# A nanobody against a gammaproteobacterial glutaredoxin

Target, glutaredoxin from Gammaproteobacteria: MTGSAKVTVYTSAFCPYCIWAKRLLAEKPNIELNEIRIDQEPAQADIMVERSGGRMTVPQIFIGELHIGGYDDMAALDRDGRLDPILKESAEADG

Starting nanobody, numbered sequentially along the chain: EVQLVESGGGVVQPGGSLRLSCVASRILSDDSIMAWYRQTPGNQRDWLATIASERNKEYADSVKGRFTVSRDNAKNTVYLQMNSLRPEDTALYYCRDFFGGYWGQGTLVTVSS

This is the structural model for those sequences.
Amino acid sequence: MTGSAKVTVYTSAFCPYCIWAKRLLAEKPNIELNEIRIDQEPAQADIMVERSGGRMTVPQIFIGELHIGGYDDMAALDRDGRLDPILKESAEADG
Amino acid sequence: EVQLVESGGGVVQPGGSLRLSCVASRILSDDSIMAWYRQTPGNQRDWLATIASERNKEYADSVKGRFTVSRDNAKNTVYLQMNSLRPEDTALYYCRDFFGGYWGQGTLVTVSS
């Protein structure tokens, strides 16, 4: 059995694009989703900003250590057929 | 970068009420999401409530029903109304825009008989 892609999504309460990001990822096979609520854990907001090179918006999506960006960035990759290979590579490296 | 000043703390008997204020250093946008936290000595800060608007509020279970968060963007202020206070609510209280990166000095609430 292949491993799972470890996907981290930084979110907050009352964030529609966070909901859309989670729904898109839920459609993908072999995902281990880790949601981090930065409104509940503000130290994680500082980490998100550092890891994203200064992004101060949610959601921010990471596949493994790779910063994908926000929802619009991930959705564009998915439309272009580029998201699934990234997820597969991450799952194989884990597994 | 938003700087926030908390006020309204004090000493109150169990069962009492206090209203905390959090004044921002610049105009809060309608899109700002603000949160309240508290901290006791030797512990991490605990999340209490998040507010995006008067219709979009979320509370930690420990304070739901007793605390109400509200905001007045015209005054650049977020409030925390605390009712039915208990000794366990004794703490230093903070507000934050969680992208702002800065904690204020907080406002001390002491609940004692």
């Amino acid at each position: 059995m292949t491993g799972s892609a470890k996907v981290t999504v930084y979110t907050s309460a009352f964030c529609p694009y966070c909901i859309w990001a989670k729904r898109l990822l839920a459609e993908k096979p072999n995902i281990e989703l880790n949601e981090i609520r930065i409104d509940q854990e503000p130290a994680q907001a500082d980490i998100m900003v550092e890891r994203s090179g200064g992004r101060m918006t949610v959601p921010q999506i990471f596949i493994g250590e790779l910063h994908i960006g926000g929802y619009d960035d991930m959705a564009a990759l998915d439309r272009d057929g580029r998201l699934d290979p990234i997820l597969k590579e991450s799952a194989e490296a884990d597994g | 970068e938003v700087q926030l000043v908390e006020s309204g703390g004090g000493v109150v008997q169990p069962g009492g009420s206090l209203r905390l204020s959090c004044v921002a250093s610049r105009i809060l946008s309608d899109d700002s999401i603000m949160a309240w936290y508290r901290q006791t000595p030797g512990n991490q800060r605990d999340w209490l409530a998040t507010i995006a608007s008067e219709r979009n509020k979320e509370y930690a279970d420990s304070v739901k029903g007793r605390f109400t968060v509200s905001r007045d963007n015209a005054k650049n202020t977020v409030y925390l109304q605390m009712n039915s206070l208990r000794p366990e609510d004794t703490a230093l209280y903070y507000c934050r825009d969680f992208f702002g990166g800065y904690w204020g000095q907080g406002t001390l609430v002491t609940v004692s008989s």

All structures here are computed models of target and binder together, and the binding outcomes are predicted from them rather than measured.

## CDR3 and the target's loops

What does F98I/G100T do in the binder's CDR3? It scores above the starting design and becomes the template, the design on which later rounds build. Binder F98 lay against target S12, I38 and D39, whereas the smaller isoleucine keeps only D39. T100 grazes target M56, where glycine had no steady contact. Elsewhere, binder T50 gains target A13, and binder F99 trades target M48 for V58. The loops may settle together more comfortably, but neither substitution can be credited alone.

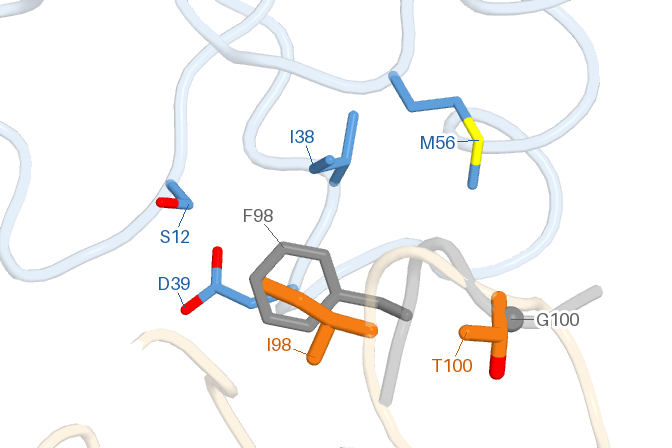
F98I/G100T beside target S12, I38, D39 and M56, with old side chains gray, new ones orange and target residues blue. These views use one predicted model apiece and draw its polar contacts as dashes; the text counts only contacts that most of the models share.

## CDR2 and CDR3 around target F14 and D39

How does T50I/I98F fare? It scores far below the template, with no reliable binding pose. Binder T50, in CDR2, rests against target A13, F14 and D39 and hydrogen-bonds to D39, a bond isoleucine's side chain cannot make. Since the starting design accommodated F98, suspicion falls more on position 50.

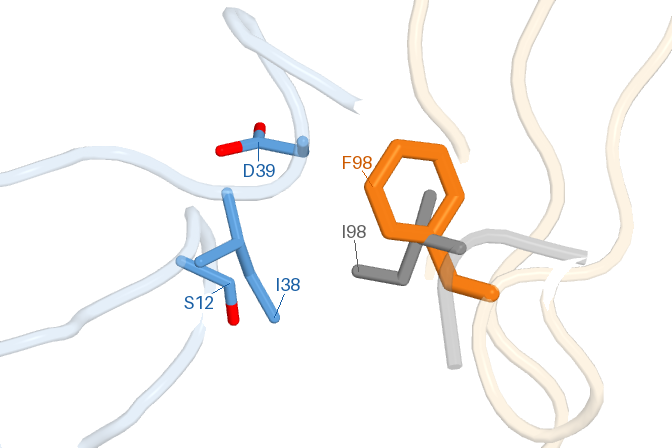
I98F laid onto the earlier pose, near target S12, I38 and D39.

What about T50H/F99M? This pair also scores far below the template, and its placement is uncertain. Histidine can form hydrogen bonds, but its ring may not suit the space threonine occupies. Methionine replaces the binder's F99 ring, which lay against target I38, M56 and V58, with a flexible chain. Either change could be responsible.

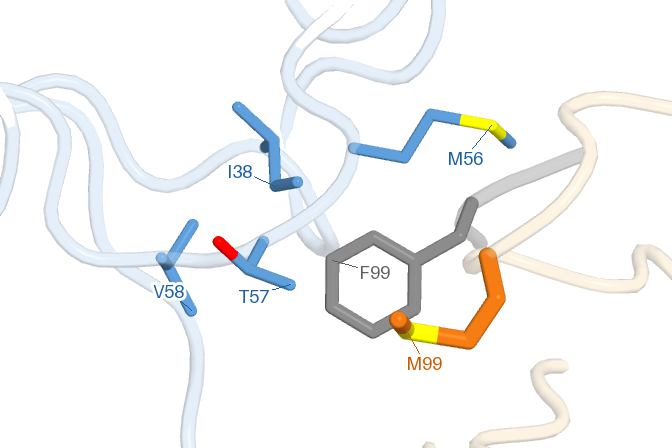
F99M superimposed on the earlier pose, with target I38, M56, T57 and V58.

Where does T50A/K57F land? Far below the template, without a convincing complex. Alanine adds no bulk at binder position 50, but it removes the hydroxyl that suits target D39. Binder K57 only brushed target F14, so the phenylalanine replaces little direct contact. Crowding alone seems an unlikely explanation for the results at position 50.

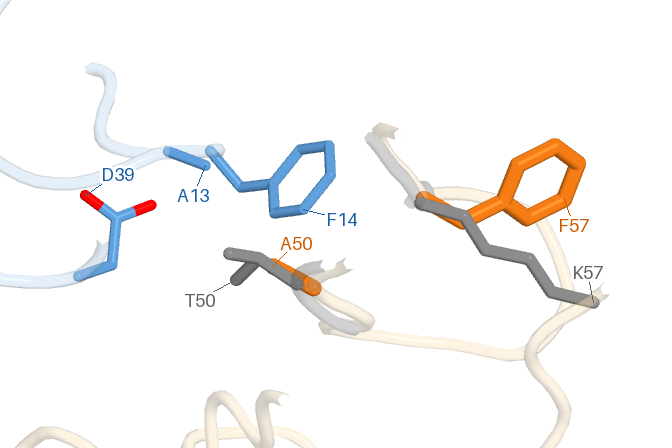
T50A/K57F with target A13, F14 and D39.

What happens with E58I/F99M? The design scores far below the template and cannot be docked with confidence. Binder E58 lies against target F14 and forms a salt bridge with target R37, though it also sits near the like-charged target D39. Isoleucine removes both the attraction and the repulsion. Losing the salt bridge may be costly, but F99M clouds that reading.

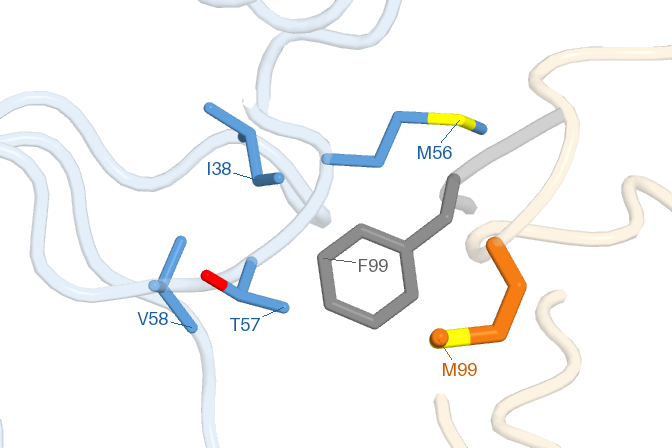
F99M placed on the earlier pose, beside target I38, M56, T57 and V58.

How does the aromatic pair K57Y/I98W compare? It scores far below the template, and no dependable pose emerges. Binder K57 had only a glancing contact with target F14, while binder I98 sat against target D39. Tryptophan may be too large for that spot, although the tyrosine could also contribute.

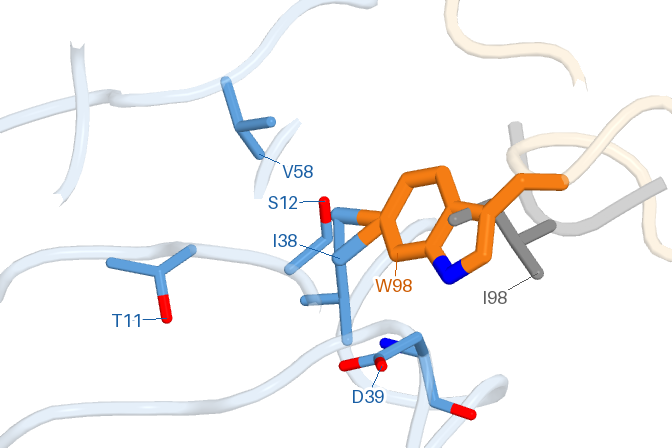
I98W among target T11, S12, I38, D39 and V58.

What is the effect of N56Y/R96L? The pair scores below the template, again with an uncertain pose. Binder N56 lay against target F14, and tyrosine needs considerably more room there. Binder R96 touched target P42, in a helix, and hydrogen-bonded to its backbone. Leucine's side chain cannot supply that bond, which may account for part of the drop.

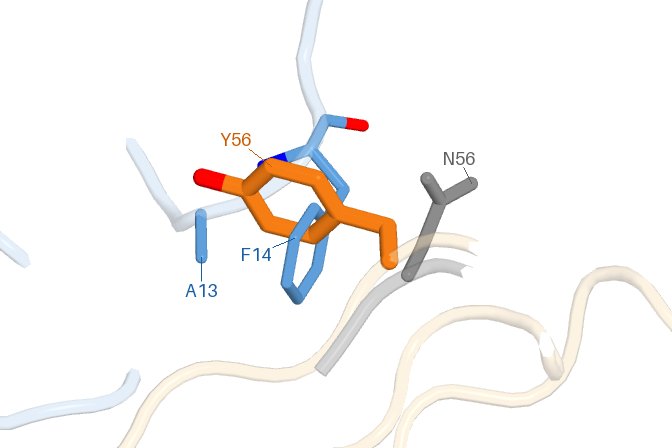
N56Y overlaid on the earlier pose, near target A13 and F14.

How does T50H/F99L perform? It scores far below the template, with no trustworthy placement. Leucine keeps binder position 99 hydrophobic but lacks the flat ring that met target I38, M56 and V58. Histidine at binder position 50 has now fared badly with different partners, suggesting that it poorly replaces threonine's hydrogen bond to target D39.

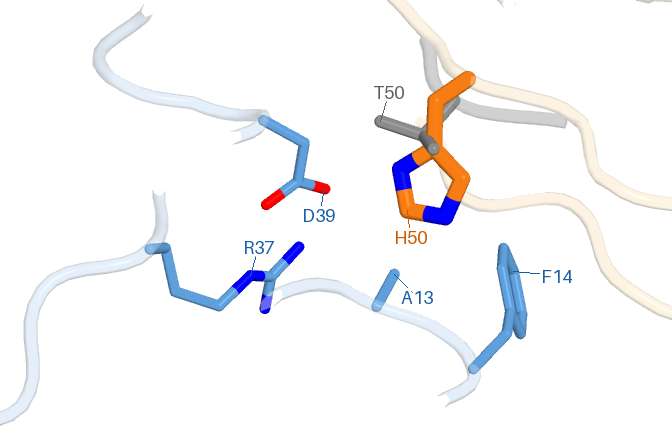
T50H laid onto the earlier pose, with target A13, F14, R37 and D39.

And T50Y/I98L? The score falls far below the template's, and the pose is unresolved. Tyrosine retains a hydroxyl but holds it much farther from the backbone than binder T50 does, probably out of position for target D39. Leucine also alters the branching of binder residue 98, which meets the same aspartate. None of the substitutions since the first round is carried forward.

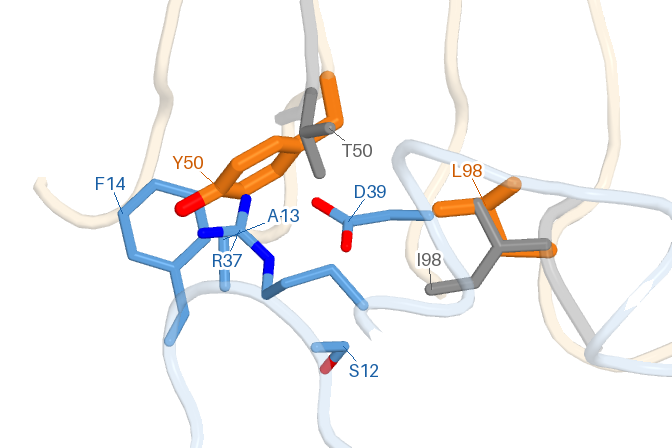
T50Y/I98L superimposed on the earlier pose, beside target S12, A13, F14, R37 and D39.

## The target's helix and M56 loop

What comes of A52N/G101L? It scores above the template and takes its place. In CDR2, binder N52 lies against target F14, as alanine did. In CDR3, G101 had no steady contact, whereas leucine reaches target A45 and D46 on the helix. Binder F99 also gains target T57, while binder E58 loses its packing on F14. Covering more of the helix with a nonpolar side chain is a plausible benefit, though the asparagine may contribute too.

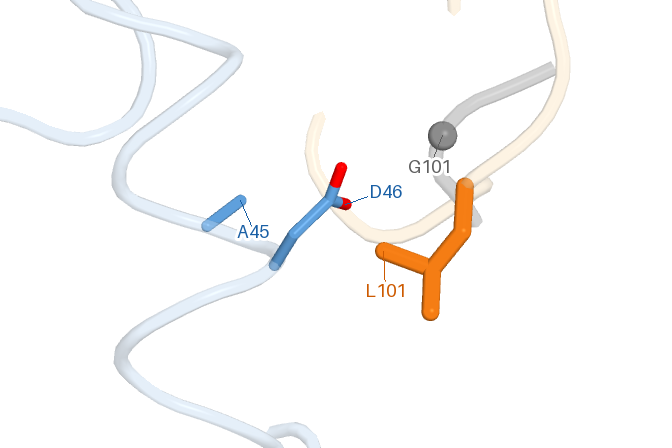
G101L with target A45 and D46.

How does K57A/F99H compare with this template? It scores above it, and both substitutions are carried forward. Binder A57 brushes target F14 just as lysine did. Binder F99 lay against target I38, M56, T57 and V58, yet the more polar histidine only skims M56. Binder W47, in the framework, gains contact with target D39. These contacts do not readily explain the improvement, but they show that extensive packing by position 99 is dispensable in this design.

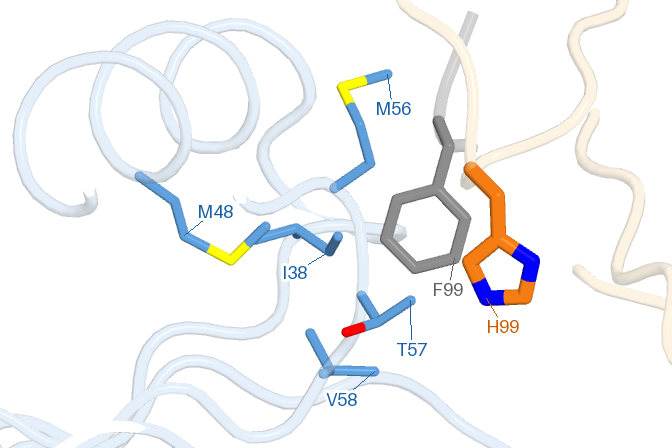
F99H near target I38, M48, M56, T57 and V58.

What does I98V/L101F do? It scores far below the template. Binder V98 keeps target D39 and adds I38. Binder F101 retains target A45, but gives up D46 and reaches V49 and M56. The added hydrophobic contacts look attractive, so they do not account for the drop. The shorter valine or the rigid ring may simply fit less well.

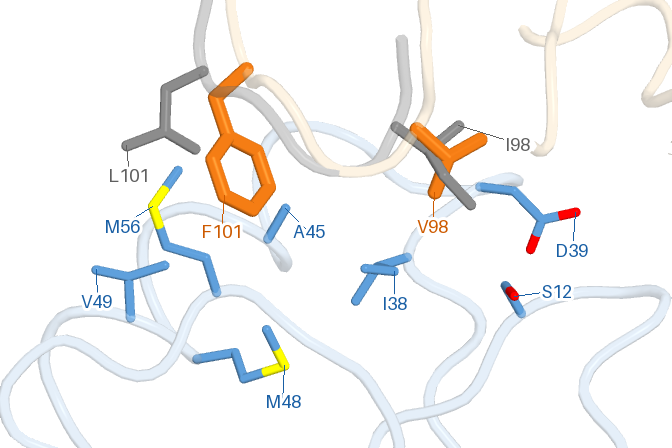
L101F/I98V among target S12, I38, D39, A45, M48, V49 and M56.

## Target D39 and the neighboring helix

Where does T50Y/R96M stand? It scores far below the template and yields no credible pose. In this template, binder R96 makes only light contact with target P42 and A45, so methionine removes a charge but little packing. Binder T50 still meets target A13 and F14 and hydrogen-bonds to D39, making the tyrosine the likelier cause.

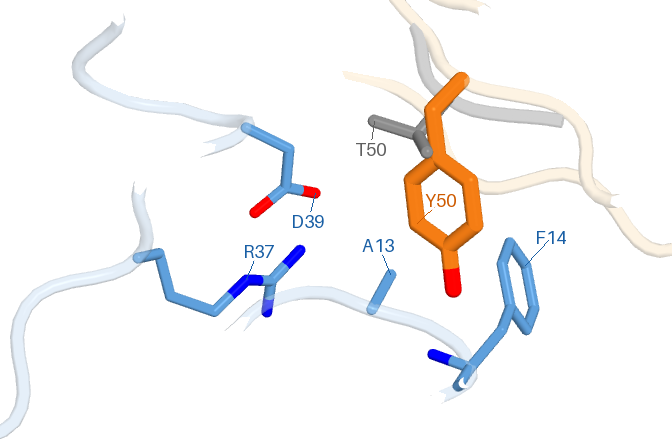
T50Y placed on the earlier pose, with target A13, F14, R37 and D39.

What happens when the pair is T50Y/I98V? This design, too, scores far below the template, with its placement in doubt. Both binder positions touch target D39. V98 allowed a defined pose alongside F101, which again points toward tyrosine as the reason the pose is lost, though valine may also lower the score.

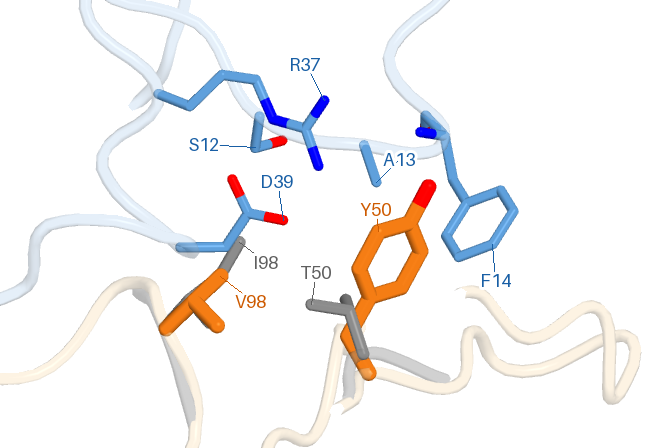
T50Y/I98V overlaid on the earlier pose, near target S12, A13, F14, R37 and D39.

How does I98V/L101I fare? It scores far below the template, and the binder shifts on the target. Binder V98 leaves target D39, touches C15 and makes a backbone hydrogen bond to S12. Binder I101 keeps target A45, loses D46, adds I38 and M56, and forms a backbone-to-backbone hydrogen bond with M56.

The shift also brings binder I33 onto target P16 and moves binder W47 from target D39 to F14. Binder Y37 still hydrogen-bonds to D39, but loses its bond to that residue's backbone and its contact with target P42. The new contacts apparently do not compensate for the old arrangement. Every design with I98V has scored far below its template, though valine is never tested alone.

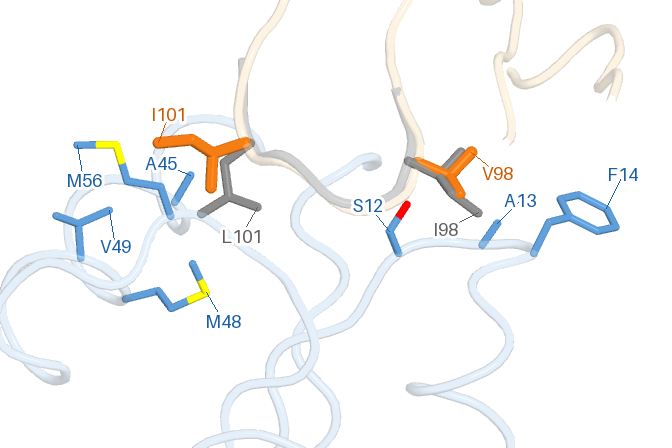
L101I/I98V with the old binder laid onto the new pose, beside target S12, A13, F14, A45, M48, V49 and M56.

What follows from R96N/T100P? The pair scores far below the template. Binder N96 loses arginine's light touch on target P42 and A45, while P100 meets P42 where threonine had no steady contact. Binder H99 now lies against target I38 and M56 and hydrogen-bonds to the M56 backbone. However, binder Y37 loses its packing on target D39, and binder L101 loses target D46. Proline restricts the backbone and may reshape CDR3 at the expense of those contacts, though the missing arginine could matter as well.

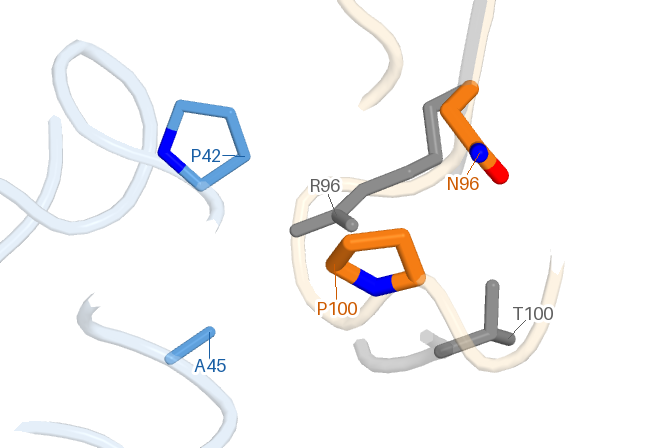
T100P/R96N with the old binder laid onto the new pose, near target P42 and A45.

## CDR1 and CDR2 beside target F14

How does I33W/T100I score? Far below the template, with no settled pose. Binder I33, in CDR1, lightly touches target S12, A13 and F14, and tryptophan may need more space than that edge offers. Binder T100 has no steady target contact, so any effect of isoleucine there could be indirect. The template remains the K57A/F99H design.

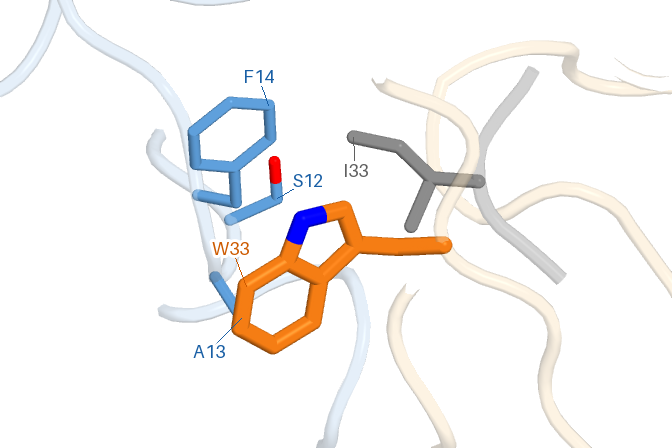
I33W beside target S12, A13 and F14.

What does I51F/R55G bring to CDR2? It scores above the template and replaces it. Binder F51 grazes target F14 as isoleucine did, and neither arginine nor glycine at binder position 55 has a steady target contact. The contact gained is elsewhere, between binder L101 and target V49. The local contacts leave the improvement unexplained, although glycine's backbone freedom or the larger ring might help CDR2 take a suitable shape.

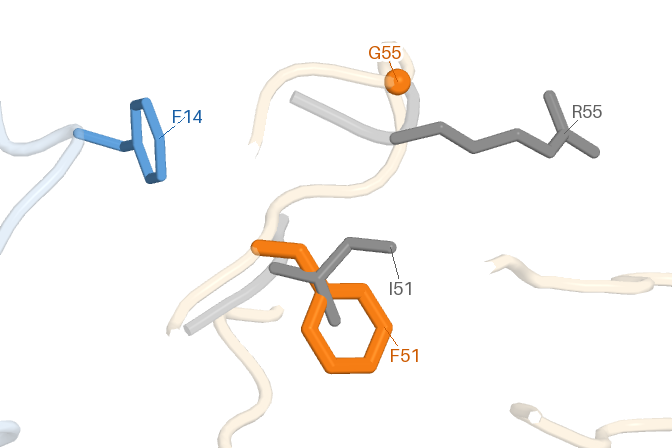
I51F/R55G with target F14.

## The whole interface

The best design overall comes from that last round and carries I51F/A52N/R55G/K57A/F98I/F99H/G100T/G101L. It scores far above the starting nanobody, and its interface is predicted with confidence.

Final sequence: EVQLVESGGGVVQPGGSLRLSCVASRILSDDSIMAWYRQTPGNQRDWLATFNSEGNAEYADSVKGRFTVSRDNAKNTVYLQMNSLRPEDTALYYCRDIHTLYWGQGTLVTVSS

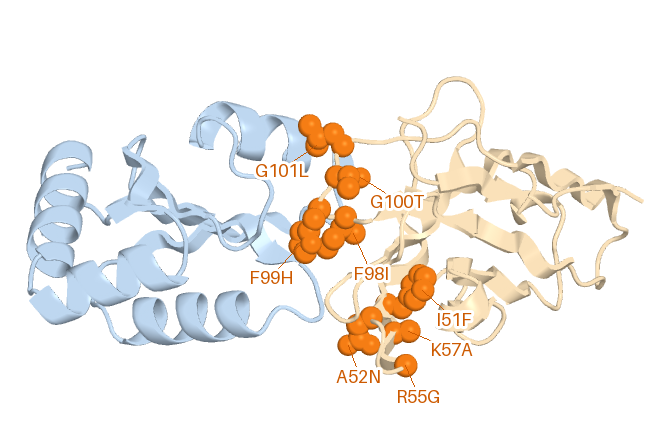
The final complex, with the target pale blue, the binder pale orange and side chains that differ from the start as orange spheres.

## What this target wants from a binder

The predictions favor an interface centered on target D39. Binder T50 hydrogen-bonds to it, Y37 bonds to its backbone, and W47 and I98 lie against it. A small side chain with a hydroxyl appears to suit position 50, since every replacement there scores far below its template, although always with a second substitution. At binder position 98, the best designs carry a medium-sized, branched isoleucine.

Around target F14, the models favor modest side chains: binder I33, T50, N52, N56 and E58. The acidic E58 also pairs with target R37. On the helix side, leucine at binder position 101 covers target A45, D46 and V49 and reaches loop residue M56, while the framework aromatics Y37 and W103 meet target P42.

The predicted outcomes argue against replacing binder T50, removing the charge at E58, or introducing large aromatics at 33, 56, 57 or 98. They also discourage valine at 98, proline at 100, and phenylalanine or isoleucine at 101. All these cautions come from paired substitutions and remain inferences. New contacts alone are a poor guide here, and the predictions favor preserving the arrangement around target D39 while extending the binder onto the helix.